The target is an OmpH family outer membrane protein from Persephonella.

Target sequence: MRRLFFMFTFLIIFTGVSYGQNVAYLDIQKVMNMSKEGLKYKEEIKEKIRYYEEKVKELENKIAEIEKQLESPVLSEEGRKKKSEEKRKLERELSRIEQEANEELSKMKAEAEQKLVKKIIEVVKDYSEKNNIDLVFIGGMYSGVLYASPKIDITDEIIKRMGEGEK

Starting binder sequence: MDYEKMLSGFSKEQLENLLIILENGFDPEFFASSTPEEVAEAAKAGDPNYIPSLTFRESRKMKRAIRKLLRR

Here is the predicted structure of the unmutated complex.
């Protein structure tokens, strides 16, 4: 009885090694920036940035030309007043365009991030169910994840699946 | 944010490279999940290679500051 109990206890100790819950790690920033869908949104926003930058550059060039003209010693007092008022009108328009650009581009970026996160969650859920993953941790400076081995890192797999037209 | 102070330690080459990046609208970490605290820490540390995710208005402010520093 005592010898059999000791052997059973020793066997329990050796068979007590069990696998915990299946967990994975995801670098969500890498998925957003390197996935096909993320790159598509980035290019759309860059096109809009170029649009606003062209509008701003045109106004800046007009303002710079007036500033040159205002430096001329041959300019009459009335001519100087007219050019100064024209400059003020262009400066108000430049400020309006900068505010419009800031608002629209910020909205476009936030909407793209929201759509990407929604799709990432769907793709991660589908992948996790098929691969018996019970929990996915996301990385980041304040995430509390100090280290994740490559074995549990699903980032590249999710990037690939983001580009497959998953619903 | 006071970009003239933040960038005052940058070399002329670093400022020129940063200006080119900003003028092309390139941001390699476009979808960064940086918190305001992370941005403040990076700016305080003065990392010459850190480029925060910027709104259109802030990008223009930074370009203006860079151009001012390059004229010195």
């Amino acid at each position: 009885m005592r010898r059999l109990f000791f052997m059973f206890t020793f066997l329990i100790i050796f068979t007590g090694v069990s696998y915990g819950q299946n967990v994975a790690y995801l670098d969500i920033q890498k998925v957003m920036n390197m996935s096909k869908e993320g790159l598509k949104y980035k290019e759309e926003i860059k096109e809009k940035i170029r649009y606003y930058e062209e509008k701003v550059k045109e106004l800046e060039n007009k303002i710079a030309e007036i500033e040159k003209q205002l430096e001329s010693p041959v300019l009459s007092e009335e001519g100087r007043k007219k050019k100064s008022e024209e400059k003020r009108k262009l400066e108000r328009e430049l400020s309006r365009i900068e505010q419009e650009a800031n608002e629209e581009l910020s909205k476009m970026k936030a909407e793209a991030e929201q759509k990407l996160v929604k799709k990432i969650i769907e793709v991660v859920k589908d992948y996790s169910e098929k691969n018996n993953i019970d929990l996915v941790f996301i990385g980041g400076m304040y995430s509390g994840v100090l280290y994740a081995s490559p074995k549990i890192d699903i980032t590249d797999e999710i990037i690939k699946r983001m580009g497959e037209g998953e619903k | 944010m006071d970009y003239e102070k933040m960038l005052s330690g940058f070399s002329k080459e670093q400022l020129e490279n940063l200006l080119i990046i900003l003028e092309n609208g390139f941001d390699p970490e476009f979808f960064a999940s940086s918190t305001p605290e992370e941005v403040a820490e990076a700016a305080k540390a003065g990392d010459p290679n850190y480029i925060p995710s910027l709104t259109f208005r802030e990008s223009r402010k930074m370009k203006r500051a860079i151009r001012k520093l390059l004229r010195r």

Every structure and binding outcome here is computed rather than measured.

## Step 1: Ala32

Does serine in place of the binder's Ala32 damage the interface? No, predicted binding holds. Neither version settles reliably on the target, so no contact can be assigned to the new loop hydroxyl. The starting design remains the parent, the design on which the next mutation is made.

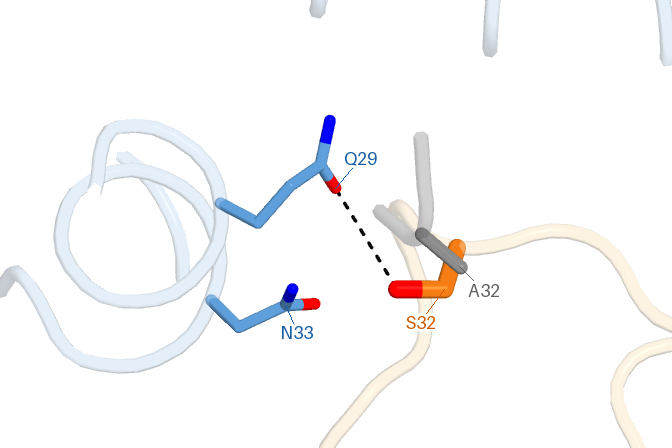
Serine (orange) in place of Ala32 (gray), with target Gln29 and Asn33 (blue). These views use one predicted model apiece and draw its polar contacts as dashes; the text follows the consensus of the predictions, so the two can differ.

## Step 2: Phe56

With glutamate in place of Phe56, does the binder bind more or less avidly? Less avidly, the prediction suggests. An aromatic ring in the binder's fourth helix becomes a charged group, which may cost hydrophobic contact, though both poses are uncertain.

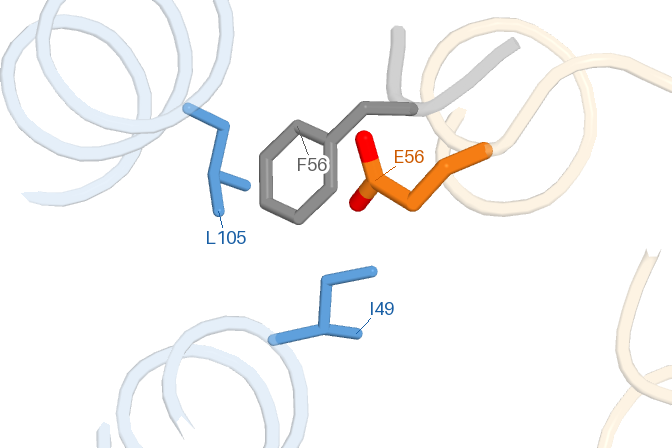
Glutamate in place of Phe56, overlaid, with target Ile49 and Leu105.

## Step 3: Arg57

What is the impact of threonine in place of Arg57? Negligible, by prediction, and the parent stays. The poses remain doubtful, but this fourth-helix position seems not to need a long, positive side chain.

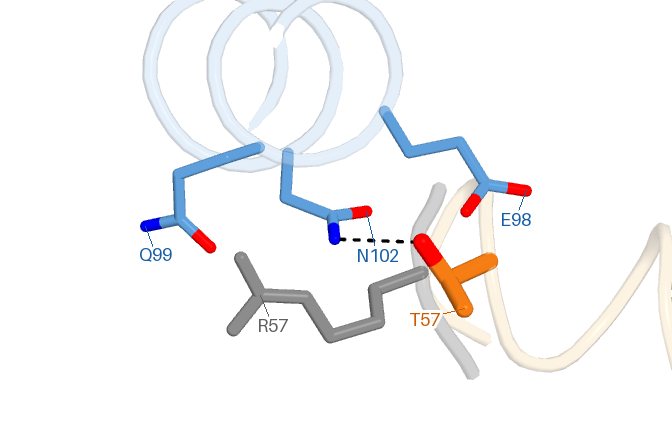
Threonine in place of Arg57, with target Glu98, Gln99 and Asn102.

## Step 4: Arg60

Does the variant with lysine in place of Arg60 bind less or more avidly than the parent? Less avidly, as modelled. Keeping the positive charge on this helix is apparently not enough to replace arginine; no dependable contacts explain why.

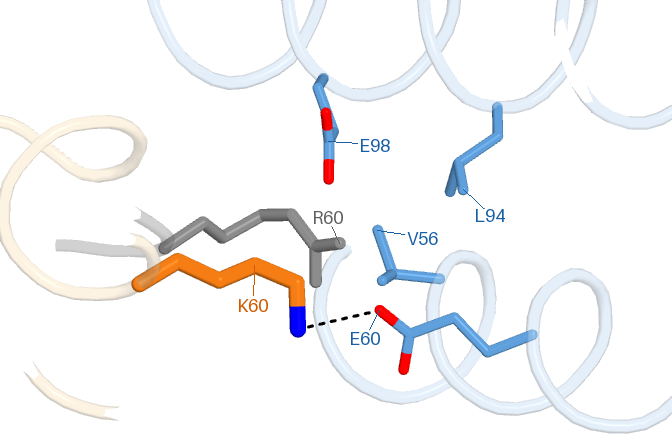
Lysine in place of Arg60, with target Val56, Glu60, Leu94 and Glu98.

## Step 5: Phe56

Does methionine in place of Phe56 harm the interface? Yes, binding is predicted to suffer. Methionine is hydrophobic but flexible, so the ring's shape may matter, although neither pose is firm enough to show this.

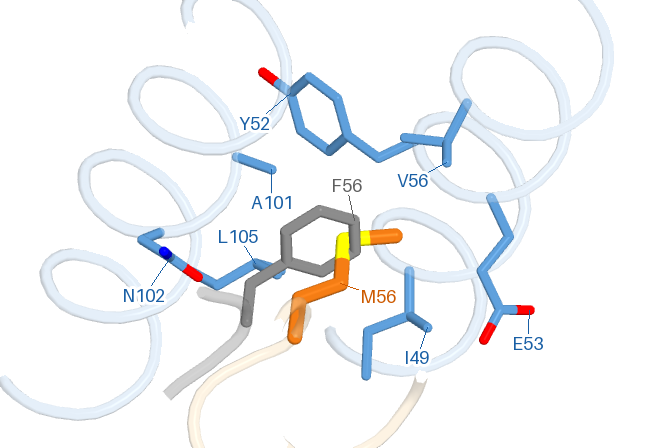
Methionine in place of Phe56, with target Tyr52, Val56 and Leu105.

## Step 6: Phe31, Asn49, Thr55 and Glu58

With glycine in place of Phe31, aspartate in place of Asn49, tyrosine in place of Thr55 and alanine in place of Glu58, is binding tighter or weaker? Weaker, in the prediction. Three loop positions and one helix position change together without a reliable pose, so no single mutation takes the blame.

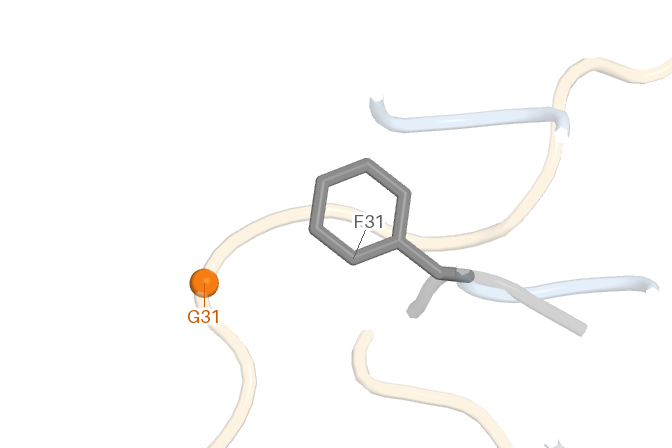
Glycine in place of Phe31, overlaid, with no target residue near enough to draw.

## Step 7: Phe31, Ser33, Thr55 and Arg57

What is the effect of threonine in place of both Phe31 and Ser33, tryptophan in place of Thr55 and asparagine in place of Arg57? Negative, as computed. One loop loses a ring and another gains a larger one, but the poses are uncertain and the four effects cannot be separated.

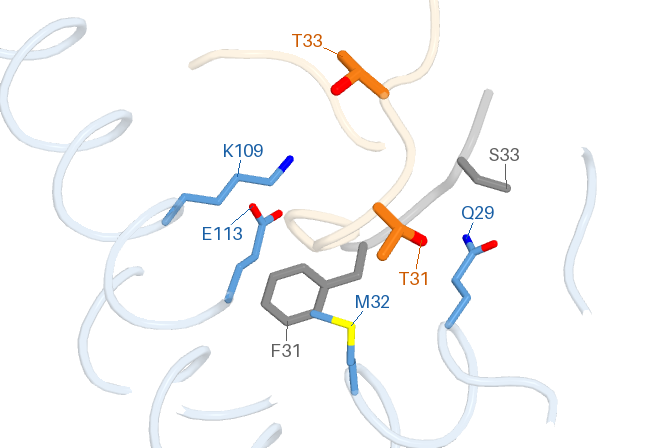
Threonines in place of Phe31 and Ser33, overlaid, with target Gln29, Met32, Lys109 and Glu113.

## Step 8: Phe31

Does the variant with methionine in place of Phe31 bind less or more avidly than the parent? More avidly, by prediction, and it becomes the new parent.

The binder now takes a well-defined position on the target. Its loop residue Met31 rests against the target's helical Ile28, Gln29 and Met32, with a backbone hydrogen bond to target Glu113. A flexible hydrophobic chain may fit this partly nonpolar patch better than a rigid ring.

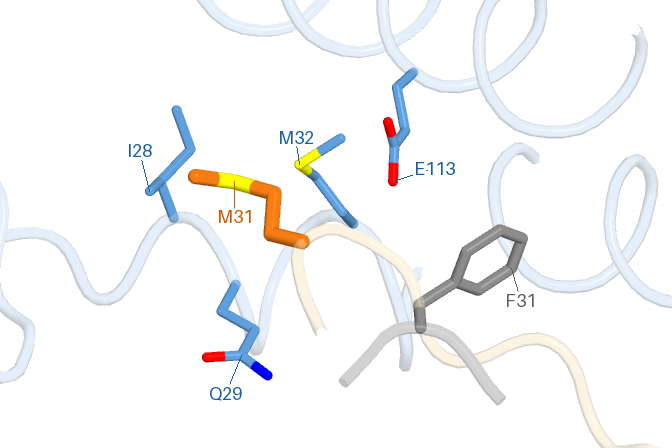
Methionine in place of Phe31, overlaid, with target Ile28, Gln29, Met32 and Glu113.

## Step 9: Thr55

Does tyrosine in place of Thr55 damage the interface? Yes, predicted binding suffers badly. In the parent, this loop threonine only grazes target Asn102, yet with tyrosine the binder's placement becomes uncertain. There may be too little room for a large ring.

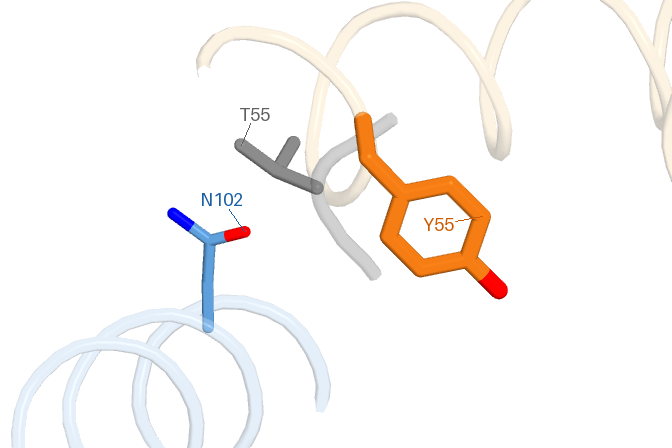
Tyrosine in place of Thr55, overlaid on the parent's pose, with target Asn102.

## Step 10: Phe56

With histidine in place of Phe56, does the binder hold on more or less avidly? Far less avidly, the prediction suggests. Phe56 nestles among target Tyr52, Glu53, Val56, Glu98, Ala101 and Leu105, with a backbone hydrogen bond to Asn102. Histidine leaves no dependable pose, probably because its ring is too small and polar for this largely hydrophobic site.

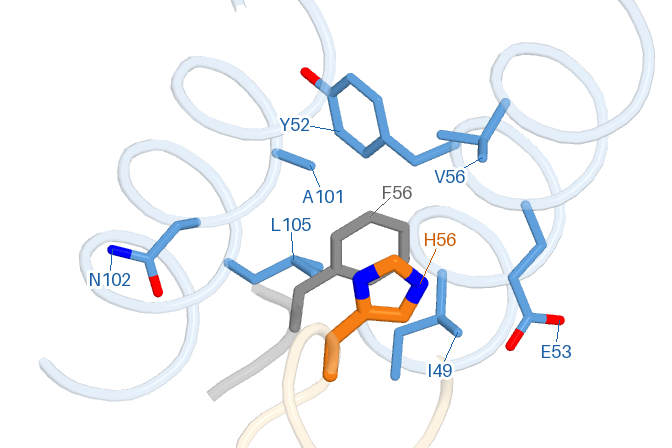
Histidine in place of Phe56, with target Tyr52, Val56, Ala101 and Leu105.

## Step 11: Phe56

What is the impact of glutamine in place of Phe56? Strongly negative, as modelled. The ring's packing again gives way to an uncertain pose. Together with glutamate, methionine and histidine, this suggests that the site prefers a side chain that is both flat and nonpolar.

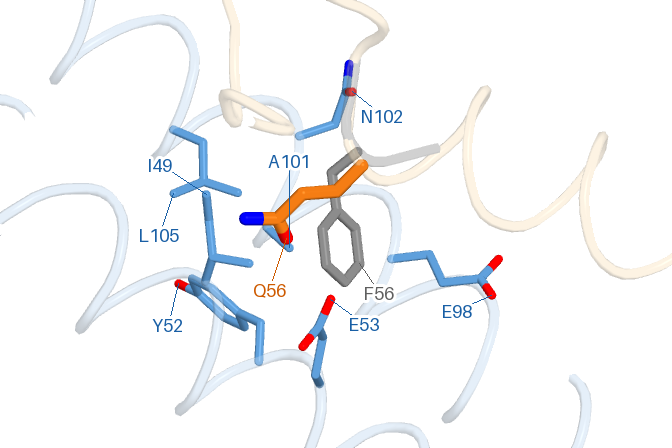
Glutamine in place of Phe56, overlaid on the parent's pose, with target Tyr52, Ala101 and Leu105.

## Step 12: Arg57

Does the variant with alanine in place of Arg57 bind less or more avidly than the parent? About equally, by prediction, so the parent stays. Arginine lies against target Gln99 and hydrogen-bonds to it. Alanine gives that up but keeps the backbone hydrogen bond to Asn102, so the Gln99 contact seems dispensable.

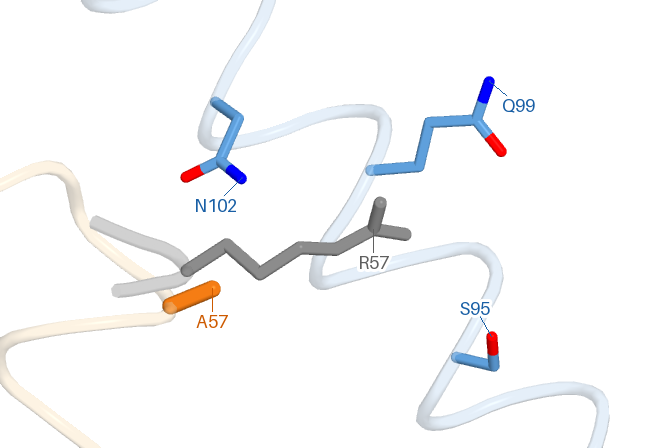
Alanine in place of Arg57, with target Ser95, Gln99 and Asn102.

## Step 13: Glu29, Arg57, Arg60 and Lys61

Do glutamine in place of Glu29, alanine in place of Arg57, methionine in place of Arg60 and glutamine in place of Lys61 harm the interface? No, predicted binding benefits greatly, and all four pass into the parent.

In the binder's loop, Gln29 loses glutamate's contacts with target Asn33 and its salt bridge to Lys42, keeping a backbone hydrogen bond to Lys109. On the fourth helix, Ala57 leaves target Gln99 and touches Glu98, retaining the backbone bond to Asn102. Met60 gives up arginine's salt bridges to target Glu60 and Glu98 and lies against Glu53 and Val56. Gln61 hydrogen-bonds to target Glu98, whereas lysine had no lasting contact.

Elsewhere, binder Arg64 gains packing and a salt bridge with target Glu60, and binder Met31 gains a backbone hydrogen bond to target Gln29. The helix may sit better with Arg64 taking over the charge pairing, but no one mutation can be credited.

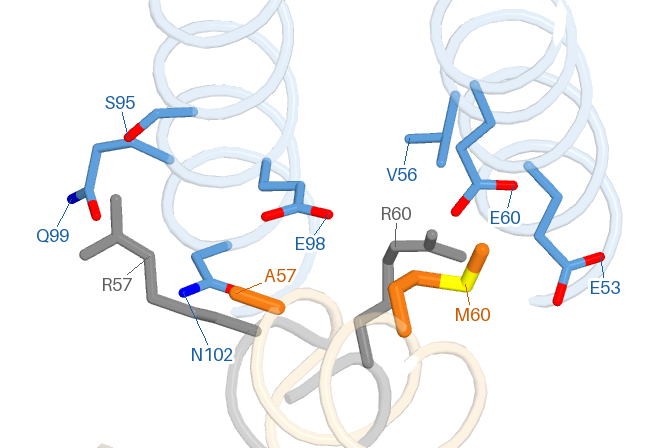
Methionine in place of Arg60 and alanine in place of Arg57, with target Glu53, Val56, Glu60, Glu98 and Asn102.

## Step 14: Ile66

With alanine in place of Ile66, is binding tighter or weaker? Apparently neither; the prediction is about level and the parent stays. Neither side chain at this fourth-helix position keeps contact with the target. Binder Met31 loses its packing against target Gln29, at no evident cost.

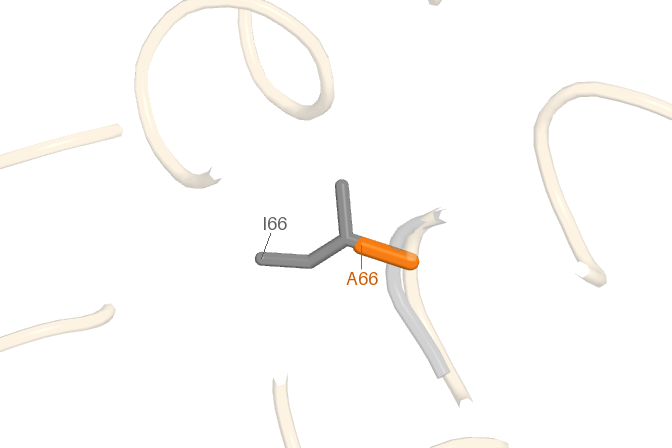
Alanine in place of Ile66, with no target residue near enough to draw.

## Step 15: Pro28

What is the effect of glutamate in place of Pro28? Negligible, as computed, and proline is kept. This loop proline touches target Lys42, Ile45 and Lys46, while glutamate touches only Lys46. Binder Asp27 also loses its salt bridges to both lysines. The contacts do not explain why these losses are tolerated.

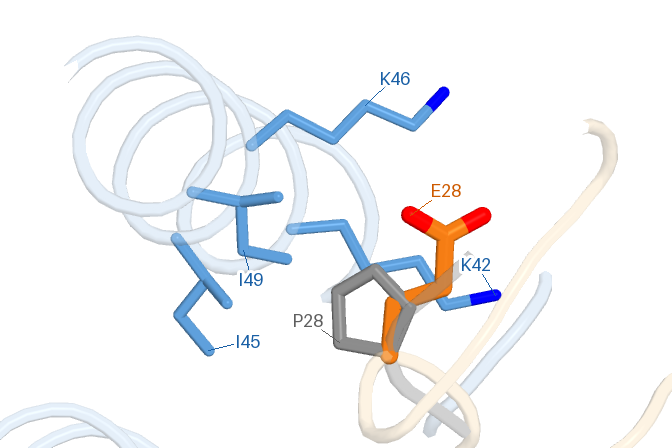
Glutamate in place of Pro28, with target Lys42, Ile45, Lys46 and Ile49.

## Step 16: Phe26

Does the variant with lysine in place of Phe26 bind less or more avidly than the parent? More avidly, by prediction, and the mutation is kept.

This second-helix position trades packing against target Ile49 for a salt bridge with Glu53. Binder Arg67 also gains a salt bridge to target Glu60, and Pro28 a backbone hydrogen bond to target Lys42, while Asp27 lets go of target Lys46. Positive charge plausibly suits this acidic stretch of the target's helix.

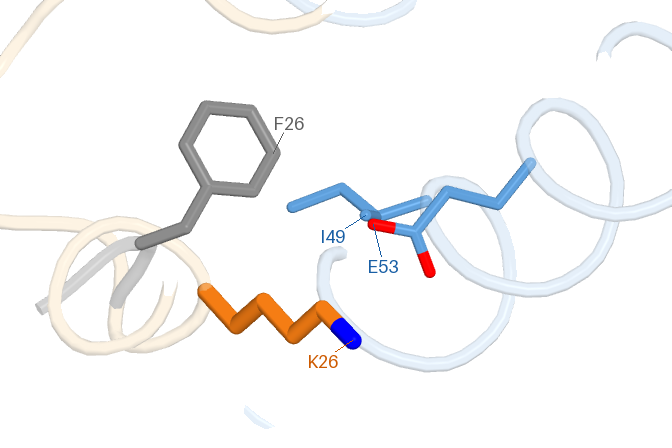
Lysine in place of Phe26, with target Ile49 and Glu53.

## The resulting design

The best design, predicted to bind far better than the start, carries Lys26, Gln29, Met31, Ala57, Met60 and Gln61.

Final sequence: MDYEKMLSGFSKEQLENLLIILENGKDPQFMASSTPEEVAEAAKAGDPNYIPSLTFAESMQMKRAIRKLLRR

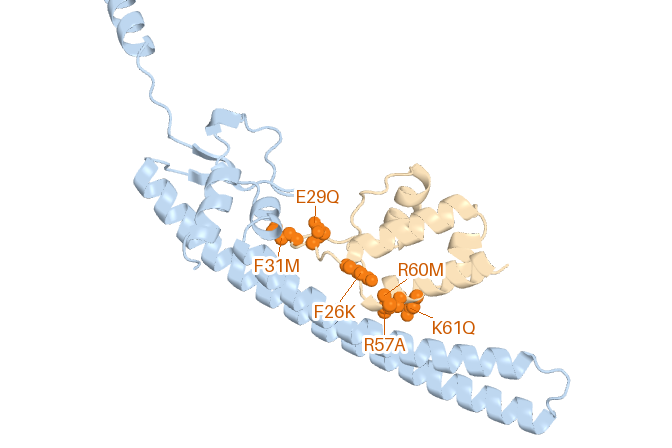
The final complex, with the target pale blue, the binder pale orange and the changed side chains as orange spheres.

The predictions favor two hydrophobic anchors on the binder. One is a loop, with flexible Met31 against target Ile28 and Met32, beside Phe30, which packs extensively but is never varied. The other is the nonpolar ring of Phe56, set among target Tyr52, Val56, Ala101 and Leu105.

Around these, they favor positive side chains facing target glutamates: Lys26 toward Glu53, and the unvaried Arg64 and Arg67 toward Glu60. Charge is not needed everywhere, since the binder's neutral Gln29, Ala57, Met60 and Gln61 are favored as a group. Binder positions 28, 57 and 66 tolerate the single mutations tried. The predictions argue against a bulky ring at 55, lysine in place of Arg60, and polar or flexible replacements for Phe56.